# Fitting a helical minibinder to a strand of FliL

An exposed protein strand poses an awkward chemical problem. Its backbone offers hydrogen bonds, but a helix has already spent most of its own backbone groups internally and must answer largely with side chains. The site on the flagellar protein FliL from Celerinatantimonas combines such a strand with hydrophobic patches and a charged helix.

Target sequence: MKWFKWMFLFGVLATTSIPASFAADDQQAQDSYAYYSLEPDIVTNYITAGKSLGYIRASIELRVYHESKLKEVEHNAPLLRDAIIEILGSMDSQQIKSLSGREKLKTQCLNAVNNLLFQETGDKDVVADLIFTKYLYQ

Starting minibinder: SEAYFRGAYRRISALLENGSPKAIEQAKEAVRELMRYARENGLMGSPPARRVINKALNAAMLNRGKMSEEDFEEIFRLLMQ

Predicted starting complex, target first:
């Protein structure tokens, strides 16, 4: 069985990153959205309908409201990655493969990230969005 | 069996972080033992086993630069069984 070659041969679905869009609400030119890539990619198993294990590979970017907050996101990145791994690993086949499940997963991960950052730093609502730049499953 | 899985992960993680050729060979063997234990006890789909396999997969991803691509692919293959 040559699973690792098929995993890499099924490769990366090219997903476009959402371009940075900035709302100039308060005219502060230096306090703009910033992006943090959670590297390396996350890989988790899920239970398929046939009771065997399937796998998902995800690339994640965090859209941070303020560039000044990037260091606290970076400092806490291992904690954030671990939480996302746990959430992804709790999903079943239908949740992983459906559009509604993917949107719910995105929201759940975003909420967990912001809750952890609040617990660690006291800052609320640090991350504006959680973006899957790669979302591949088998 | 949760204590077993937690201990297995800590060993695998430490070996992958070490990254020496000897540590990587020991990591491969530790993964084989983990997967054998999970299969022999019918635990492959259980939450503790799935959690540790996921953690080990991501520890391999974090430490990929510390080993040859061949070693990484073998560890990944063993965990994907």
């Amino acid at each position: 069985m040559k699973w690792f070659k098929w995993m890499f041969l099924f490769g990366v679905l090219a997903t476009t990153s959402i371009p940075a869009s900035f709302a100039a609400d308060d005219q502060q030119a230096q306090d703009s959205y910033a992006y943090y890539s959670l590297e390396p990619d996350i890989v988790t198993n899920y239970i398929t309908a046939g009771k065997s294990l399937g796998y998902i590979r995800a690339s994640i970017e965090l859209r941070v409201y303020h560039e000044s907050k990037l260091k606290e996101v970076e400092h806490n990145a291992p904690l954030l990655r671990d939480a996302i791994i746990e959430i992804l690993g709790s999903m079943d086949s239908q949740q992983i493969k459906s559009l509604s499940g993917r949107e719910k997963l995105k929201t759940q991960c975003l909420n967990a990230v912001n809750n952890l950052l609040f617990q660690e730093t006291g800052d609320k609502d640090v991350v504006a969005d959680l973006i899957f730049t790669k979302y591949l499953y088998q | 069996s949760e204590a077993y899985f937690r201990g297995a992960y800590r060993r695998i993680s430490a070996l992958l972080e070490n990254g020496s050729p000897k540590a990587i060979e020991q990591a491969k063997e530790a993964v084989r033992e983990l997967m054998r234990y999970a299969r022999e006890n019918g635990l492959m789909g259980s939450p503790p086993a799935r959690r540790v396999i996921n953690k080990a997969l991501n520890a391999a991803m974090l430490n990929r630069g510390k080993m040859s691509e061949e070693d990484f692919e073998e560890i990944f293959r063993l965990l994907m069984q």

The 81-residue binder began with its third helix against the target's Pro40 to Ile47 stretch and its fourth helix beside the target's Val43 and Tyr55. A script chose the edits, applying each set to the running best. All structures, and all gains, losses and ties in binding, were computed rather than measured.

## 1. Arg50Tyr

Arg50Tyr greatly reduced predicted binding. The arginine, in helix 3, had hydrogen-bonded to the target's Asn45 and Gly89 backbone while lying against its Ile47 and Leu53. With tyrosine, the binder could not be placed reliably. A rigid ring probably cannot reproduce arginine's flexible reach and spread of hydrogen-bond donors.

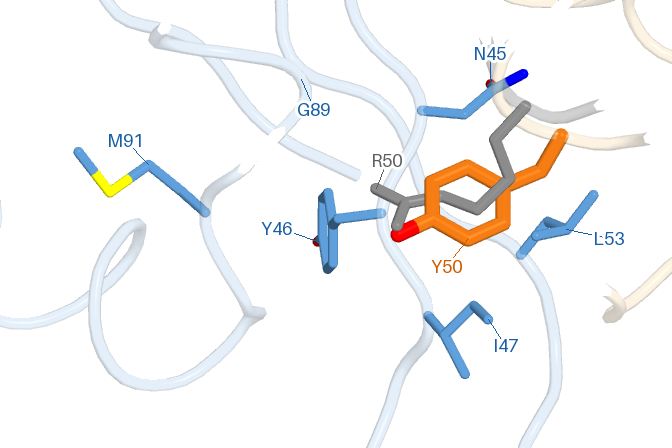
Arg50Tyr, with the old side chain gray, the new one orange, and target residues including Asn45, Ile47 and Gly89 blue. Dashes in these pictures mark polar contacts in a single prediction; the description keeps to bonds found in a majority of the models.

## 2. Met61Trp + Arg64Ser

With Met61Trp + Arg64Ser in helix 3, predicted binding was sharply reduced. Met61 had fitted against the target's Pro40, Asp41 and Val43, while Arg64 sat near its similarly charged Arg57. No dependable complex emerged. Tryptophan's bulk may have outweighed any relief from repulsion, though neither edit was tested alone.

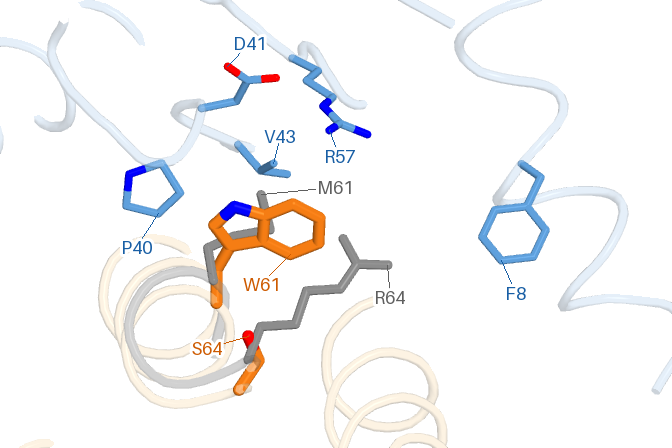
Met61Trp + Arg64Ser with target residues including Pro40, Asp41, Val43 and Arg57.

## 3. Leu62Gln + Phe76Tyr

The pair Leu62Gln + Phe76Tyr reduced predicted binding. In helix 3, glutamine kept leucine's contacts with the target's Pro40 and Arg81. In helix 4, tyrosine only grazed target Val43, where phenylalanine had packed. The binder's Arg50 also traded a hydrogen bond to the target backbone at Asn45 for one at Met91. Added polarity at either edited position could have been responsible.

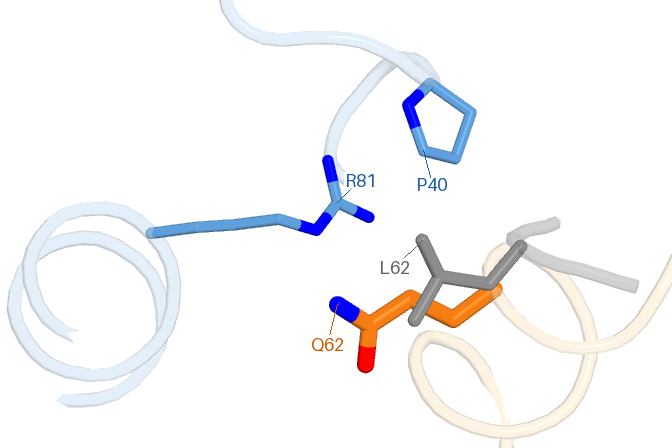
Leu62Gln beside the target's Pro40 and Arg81.

## 4. Gly45Val + Ile53Leu

Predicted binding improved with Gly45Val + Ile53Leu, and this variant became the running best. The loop glycine had merely brushed target Ile47, whereas valine rested against target Leu53. The binder's own residue 53, in helix 3, stayed at the fringe. The new hydrophobic contact is a plausible explanation, but the edits' contributions were not separated.

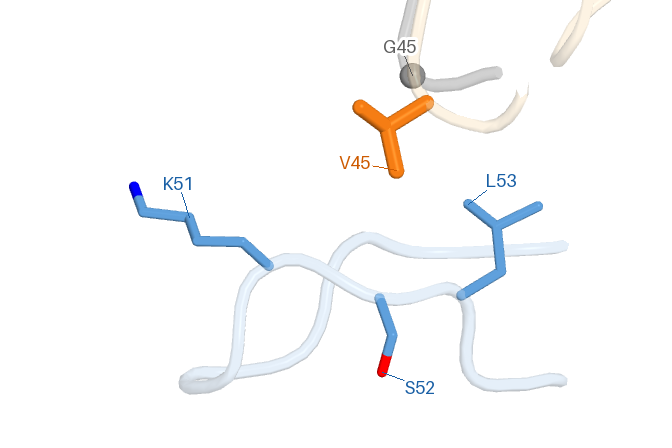
Gly45Val beside the target's Lys51, Ser52 and Leu53.

## 5. Asn58Arg

Asn58Arg left predicted binding greatly reduced. From helix 3, asparagine had hydrogen-bonded to the backbone of target Val43 and leaned on target Ile85. The variant had no convincing docked arrangement, suggesting that arginine was too long for a place where a short amide could meet the strand.

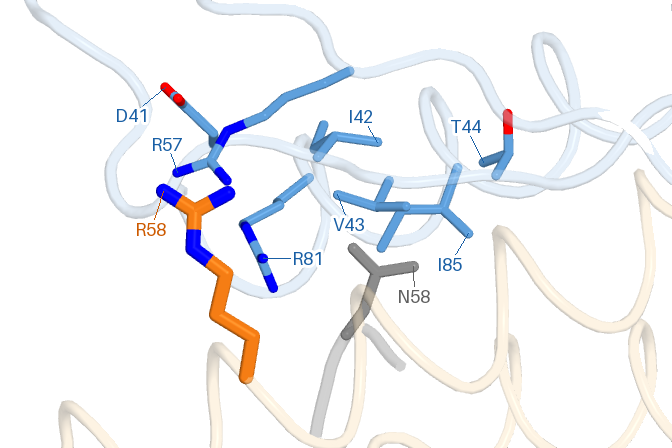
Asn58Arg laid onto the earlier design's pose, with target residues including Val43, Arg81 and Ile85.

## 6. Phe76Met

Phe76Met improved predicted binding and was carried forward. Methionine touched target Val43 more lightly than phenylalanine had, but the binder's Leu57 now packed against that valine, and its Asn58 against target Ile42. A slimmer, flexible side chain in helix 4 may have let helix 3 settle more snugly.

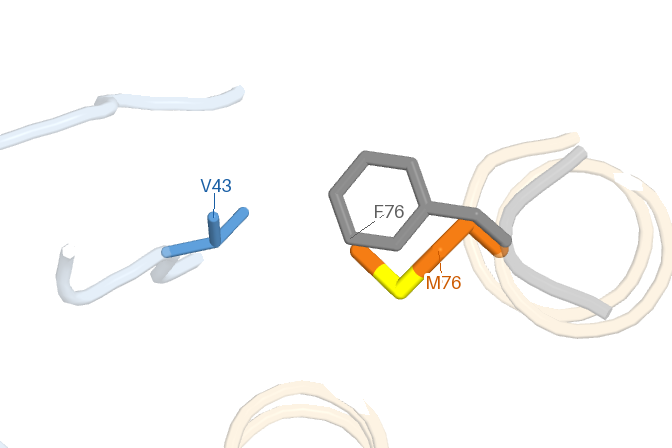
Phe76Met next to the target's Val43.

## 7. Leu57Glu + Leu62Glu

Together, Leu57Glu + Leu62Glu in helix 3 reduced predicted binding steeply. Glu57 remained against the target's Val43 and Tyr55, putting a charge on a largely nonpolar surface. Glu62 gained a salt bridge to target Arg81 but also approached the target's negative Asp82. The cost of shedding water, along with that repulsion, probably exceeded the salt bridge's value.

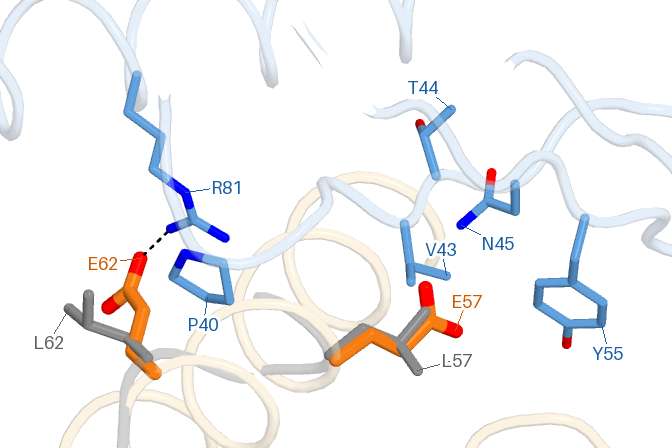
Leu57Glu + Leu62Glu with target residues including Pro40, Val43, Tyr55 and Arg81.

## 8. Arg50Leu

Predicted binding was greatly reduced by Arg50Leu, and the binder's placement became uncertain. Leucine could in principle suit the target's Ile47 and Leu53, but its side chain cannot replace arginine's hydrogen bonds to target Asn45 and Gly89. Hydrophobic character alone appeared insufficient here.

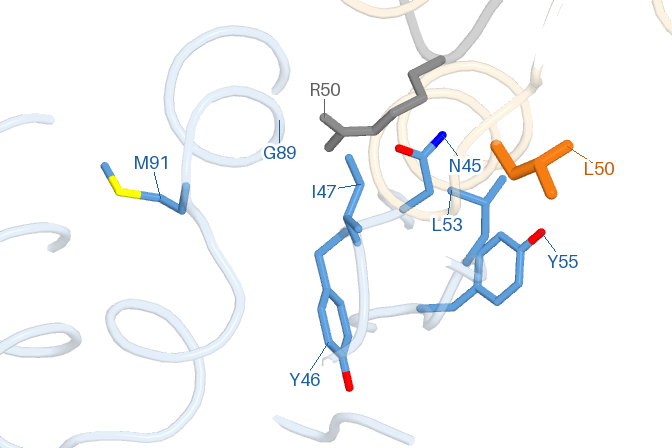
Arg50Leu superimposed on the earlier design's pose, with target residues including Asn45, Ile47, Leu53 and Gly89.

## 9. Arg50Val + Leu79Ile

Combining Arg50Val + Leu79Ile markedly reduced predicted binding. Valine still lay against the target's Asn45 and Ile47 but made none of arginine's hydrogen bonds. Residue 79, in helix 4, exchanged a faint contact with target Tyr55 for one with Asn45. The binder shifted, and its Asn54 and Leu57 lost contacts too. This fits an anchoring role for Arg50, although Leu79Ile may have contributed.

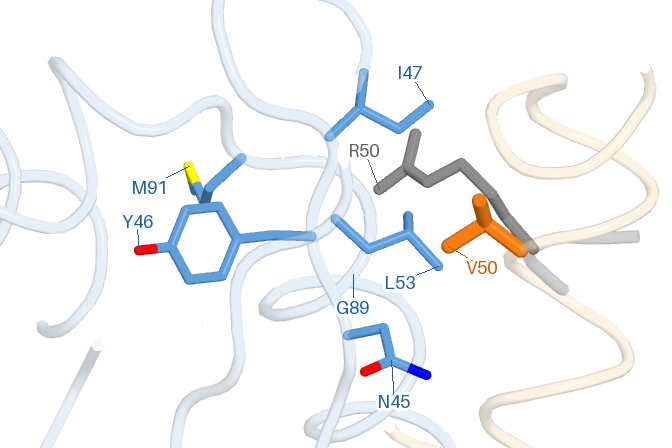
Arg50Val with target residues including Asn45, Ile47 and Gly89.

## 10. Gly7Ala + Leu53Lys

Gly7Ala + Leu53Lys improved predicted binding, giving a new running best. Position 7, in helix 1, had no lasting target contact before or after. Lysine, like leucine, only skimmed the target's Asn45 and Leu53, and the binder's Leu57 lost its packing against target Val43. The contacts do not explain the gain. Alanine might steady its helix, and lysine might suit a partly exposed position.

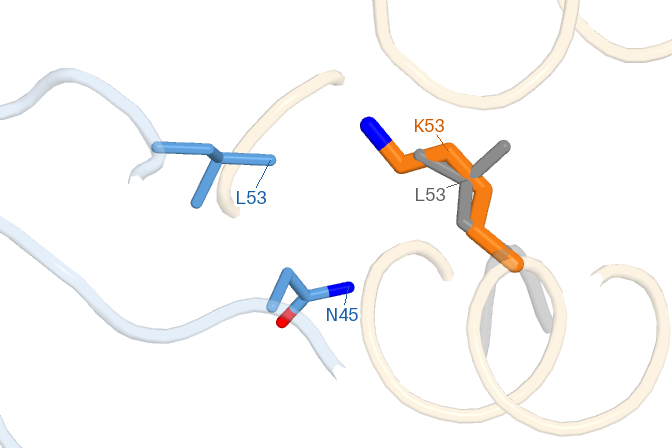
The binder's Leu53Lys near the target's Asn45 and Leu53.

## 11. Leu79Trp

After Leu79Trp, predicted binding was severely reduced. Leucine had made only glancing contact with target Tyr55, yet the variant yielded no trustworthy complex. So little lost contact hardly accounts for the result, and the large ring may instead have disturbed how helix 4 sat within the binder.

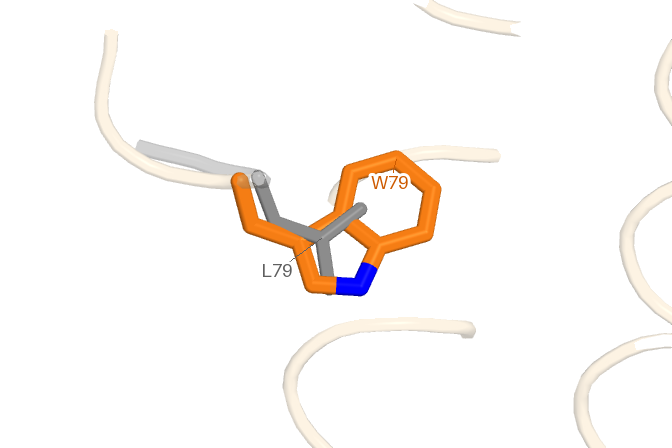
Leu79Trp, with no target residue close enough to be drawn.

## 12. Asn54Thr + Gln81Tyr

The variant Asn54Thr + Gln81Tyr showed greatly reduced predicted binding. In helix 3, threonine hydrogen-bonded to the target's Thr44 and Asn45 but lacked asparagine's bond to the Asn45 backbone. At the binder's tail, tyrosine gave up glutamine's light contacts with target Leu53 and Tyr55. Threonine may have been too short to reach the backbone, though the blame cannot be assigned to one edit.

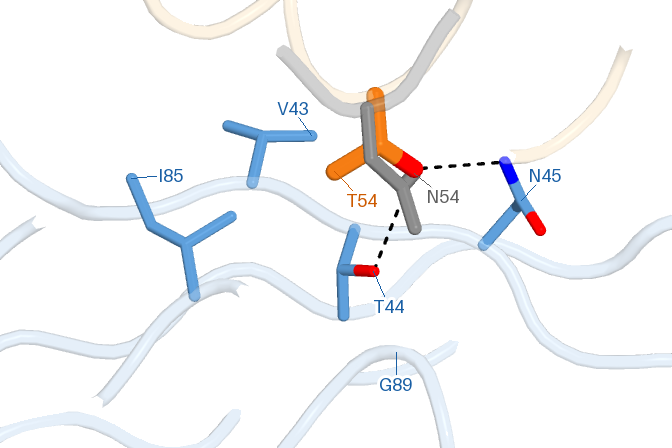
Asn54Thr with target residues including Val43, Thr44 and Asn45.

## 13. Val45Leu + Met80Lys

Predicted binding was essentially unchanged by Val45Leu + Met80Lys, so neither edit was kept. Leucine spread the loop's contact from target Leu53 to Lys51 and Ser52 as well. In helix 4, lysine lay against target Tyr55 as methionine had, presumably using its hydrocarbon stem. Either both edits were tolerated or their effects cancelled.

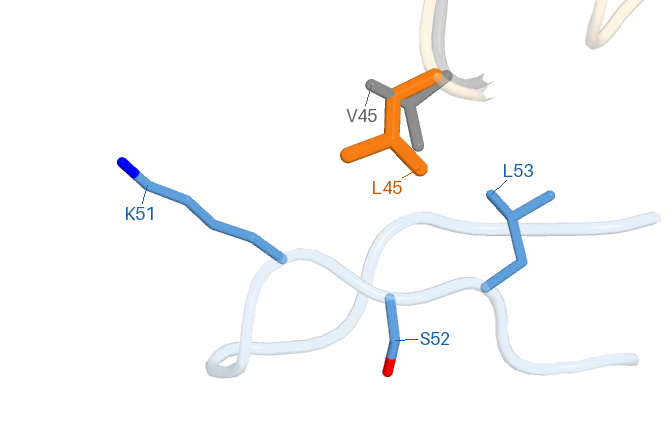
Val45Leu alongside the target's Lys51, Ser52 and Leu53.

## 14. Lys55Asp

Lys55Asp reduced predicted binding. The helix 3 lysine had just reached target Glu86, whereas aspartate held no consistent contact. The binder's Arg51 also stopped packing against Glu86, and new packing elsewhere did not compensate. Reversing the charge near this acidic residue probably made the surfaces less complementary.

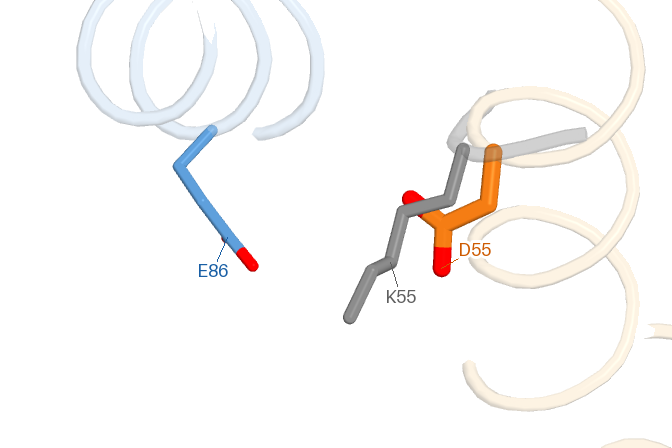
Lys55Asp and the target's Glu86.

## 15. Asn58Lys + Met80Asn

With Asn58Lys + Met80Asn, predicted binding was greatly reduced. Asn58 had bonded to the target's Val43 backbone while nestling against its Ile42 and Ile85, and Met80 had rested on target Tyr55. No clear binding arrangement remained. As with Asn58Arg, a long cation seemed a poor substitute for the amide, although shortening residue 80 could also have hurt.

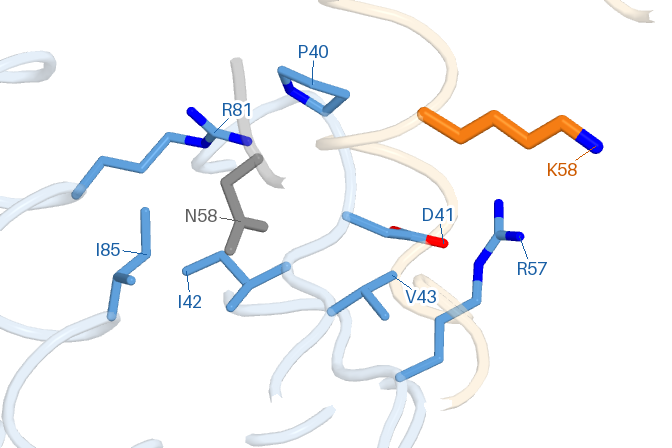
Asn58Lys overlaid on the earlier design's pose, with target residues including Ile42, Val43 and Ile85.

## 16. Met61Pro

Met61Pro drastically reduced predicted binding. Methionine had covered the target's Pro40, Asp41 and Val43, and with proline the binder found no well-defined position. Proline lacks both methionine's reach and the backbone NH that a helix uses, so it probably removed packing and distorted helix 3.

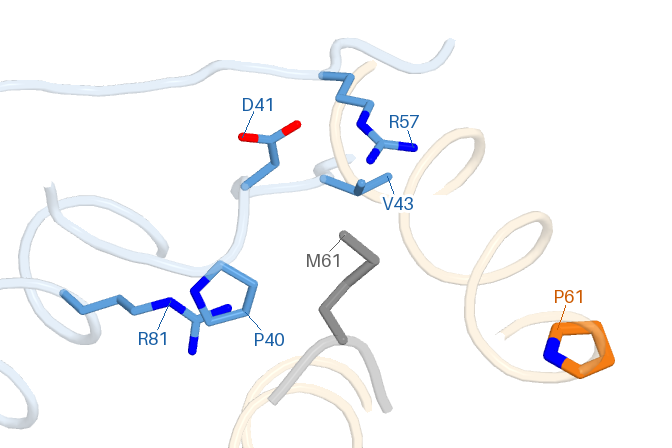
Met61Pro placed on the earlier design's pose, with target residues including Pro40, Asp41 and Val43.

## The final design

The overall best was variant 10, whose predicted binding was greatly improved over the start and whose interface was modelled with confidence. It carried Gly7Ala + Gly45Val + Ile53Lys + Phe76Met, with position 53 having passed through leucine.

Final sequence: SEAYFRAAYRRISALLENGSPKAIEQAKEAVRELMRYARENGLMVSPPARRVKNKALNAAMLNRGKMSEEDFEEIMRLLMQ

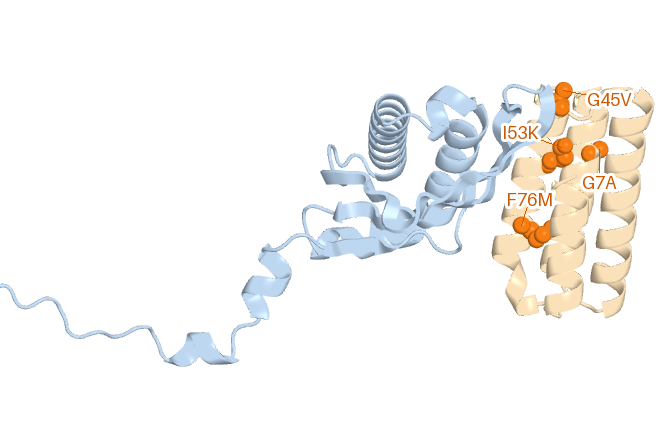
The whole final complex, with the target pale blue, the binder pale orange, and side chains that differ from the start as orange spheres.

## What this target wants from a binder

The predictions favor a helix whose polar side chains reach the target's backbone. On the binder, that meant Arg50 for target Asn45 and Gly89, Asn54 for the Asn45 backbone, and Asn58 for the Val43 backbone. Single edits supported the roles of Arg50 and Asn58, while Asn54 was changed only in a pair.

Around these, the predictions favor moderately sized hydrophobic side chains: Met61 against target Pro40 and Val43, Leu57 and Met80 against target Tyr55, and Val45 against target Leu53. Positions 45 and 80 appeared to allow some variety, and methionine was preferred to phenylalanine at 76. Positive charge suited the area facing target Glu86, where the binder's Arg51 formed a salt bridge with that glutamate and Lys55 lay nearby.

The same predictions argue against replacing the binder's Arg50 with an aromatic or aliphatic residue, and against long cations at 58, proline at 61, tryptophan at 79 or an acid at 55. With less certainty, because the edits were paired, they also disfavor tryptophan at 61 and glutamates at 57 and 62.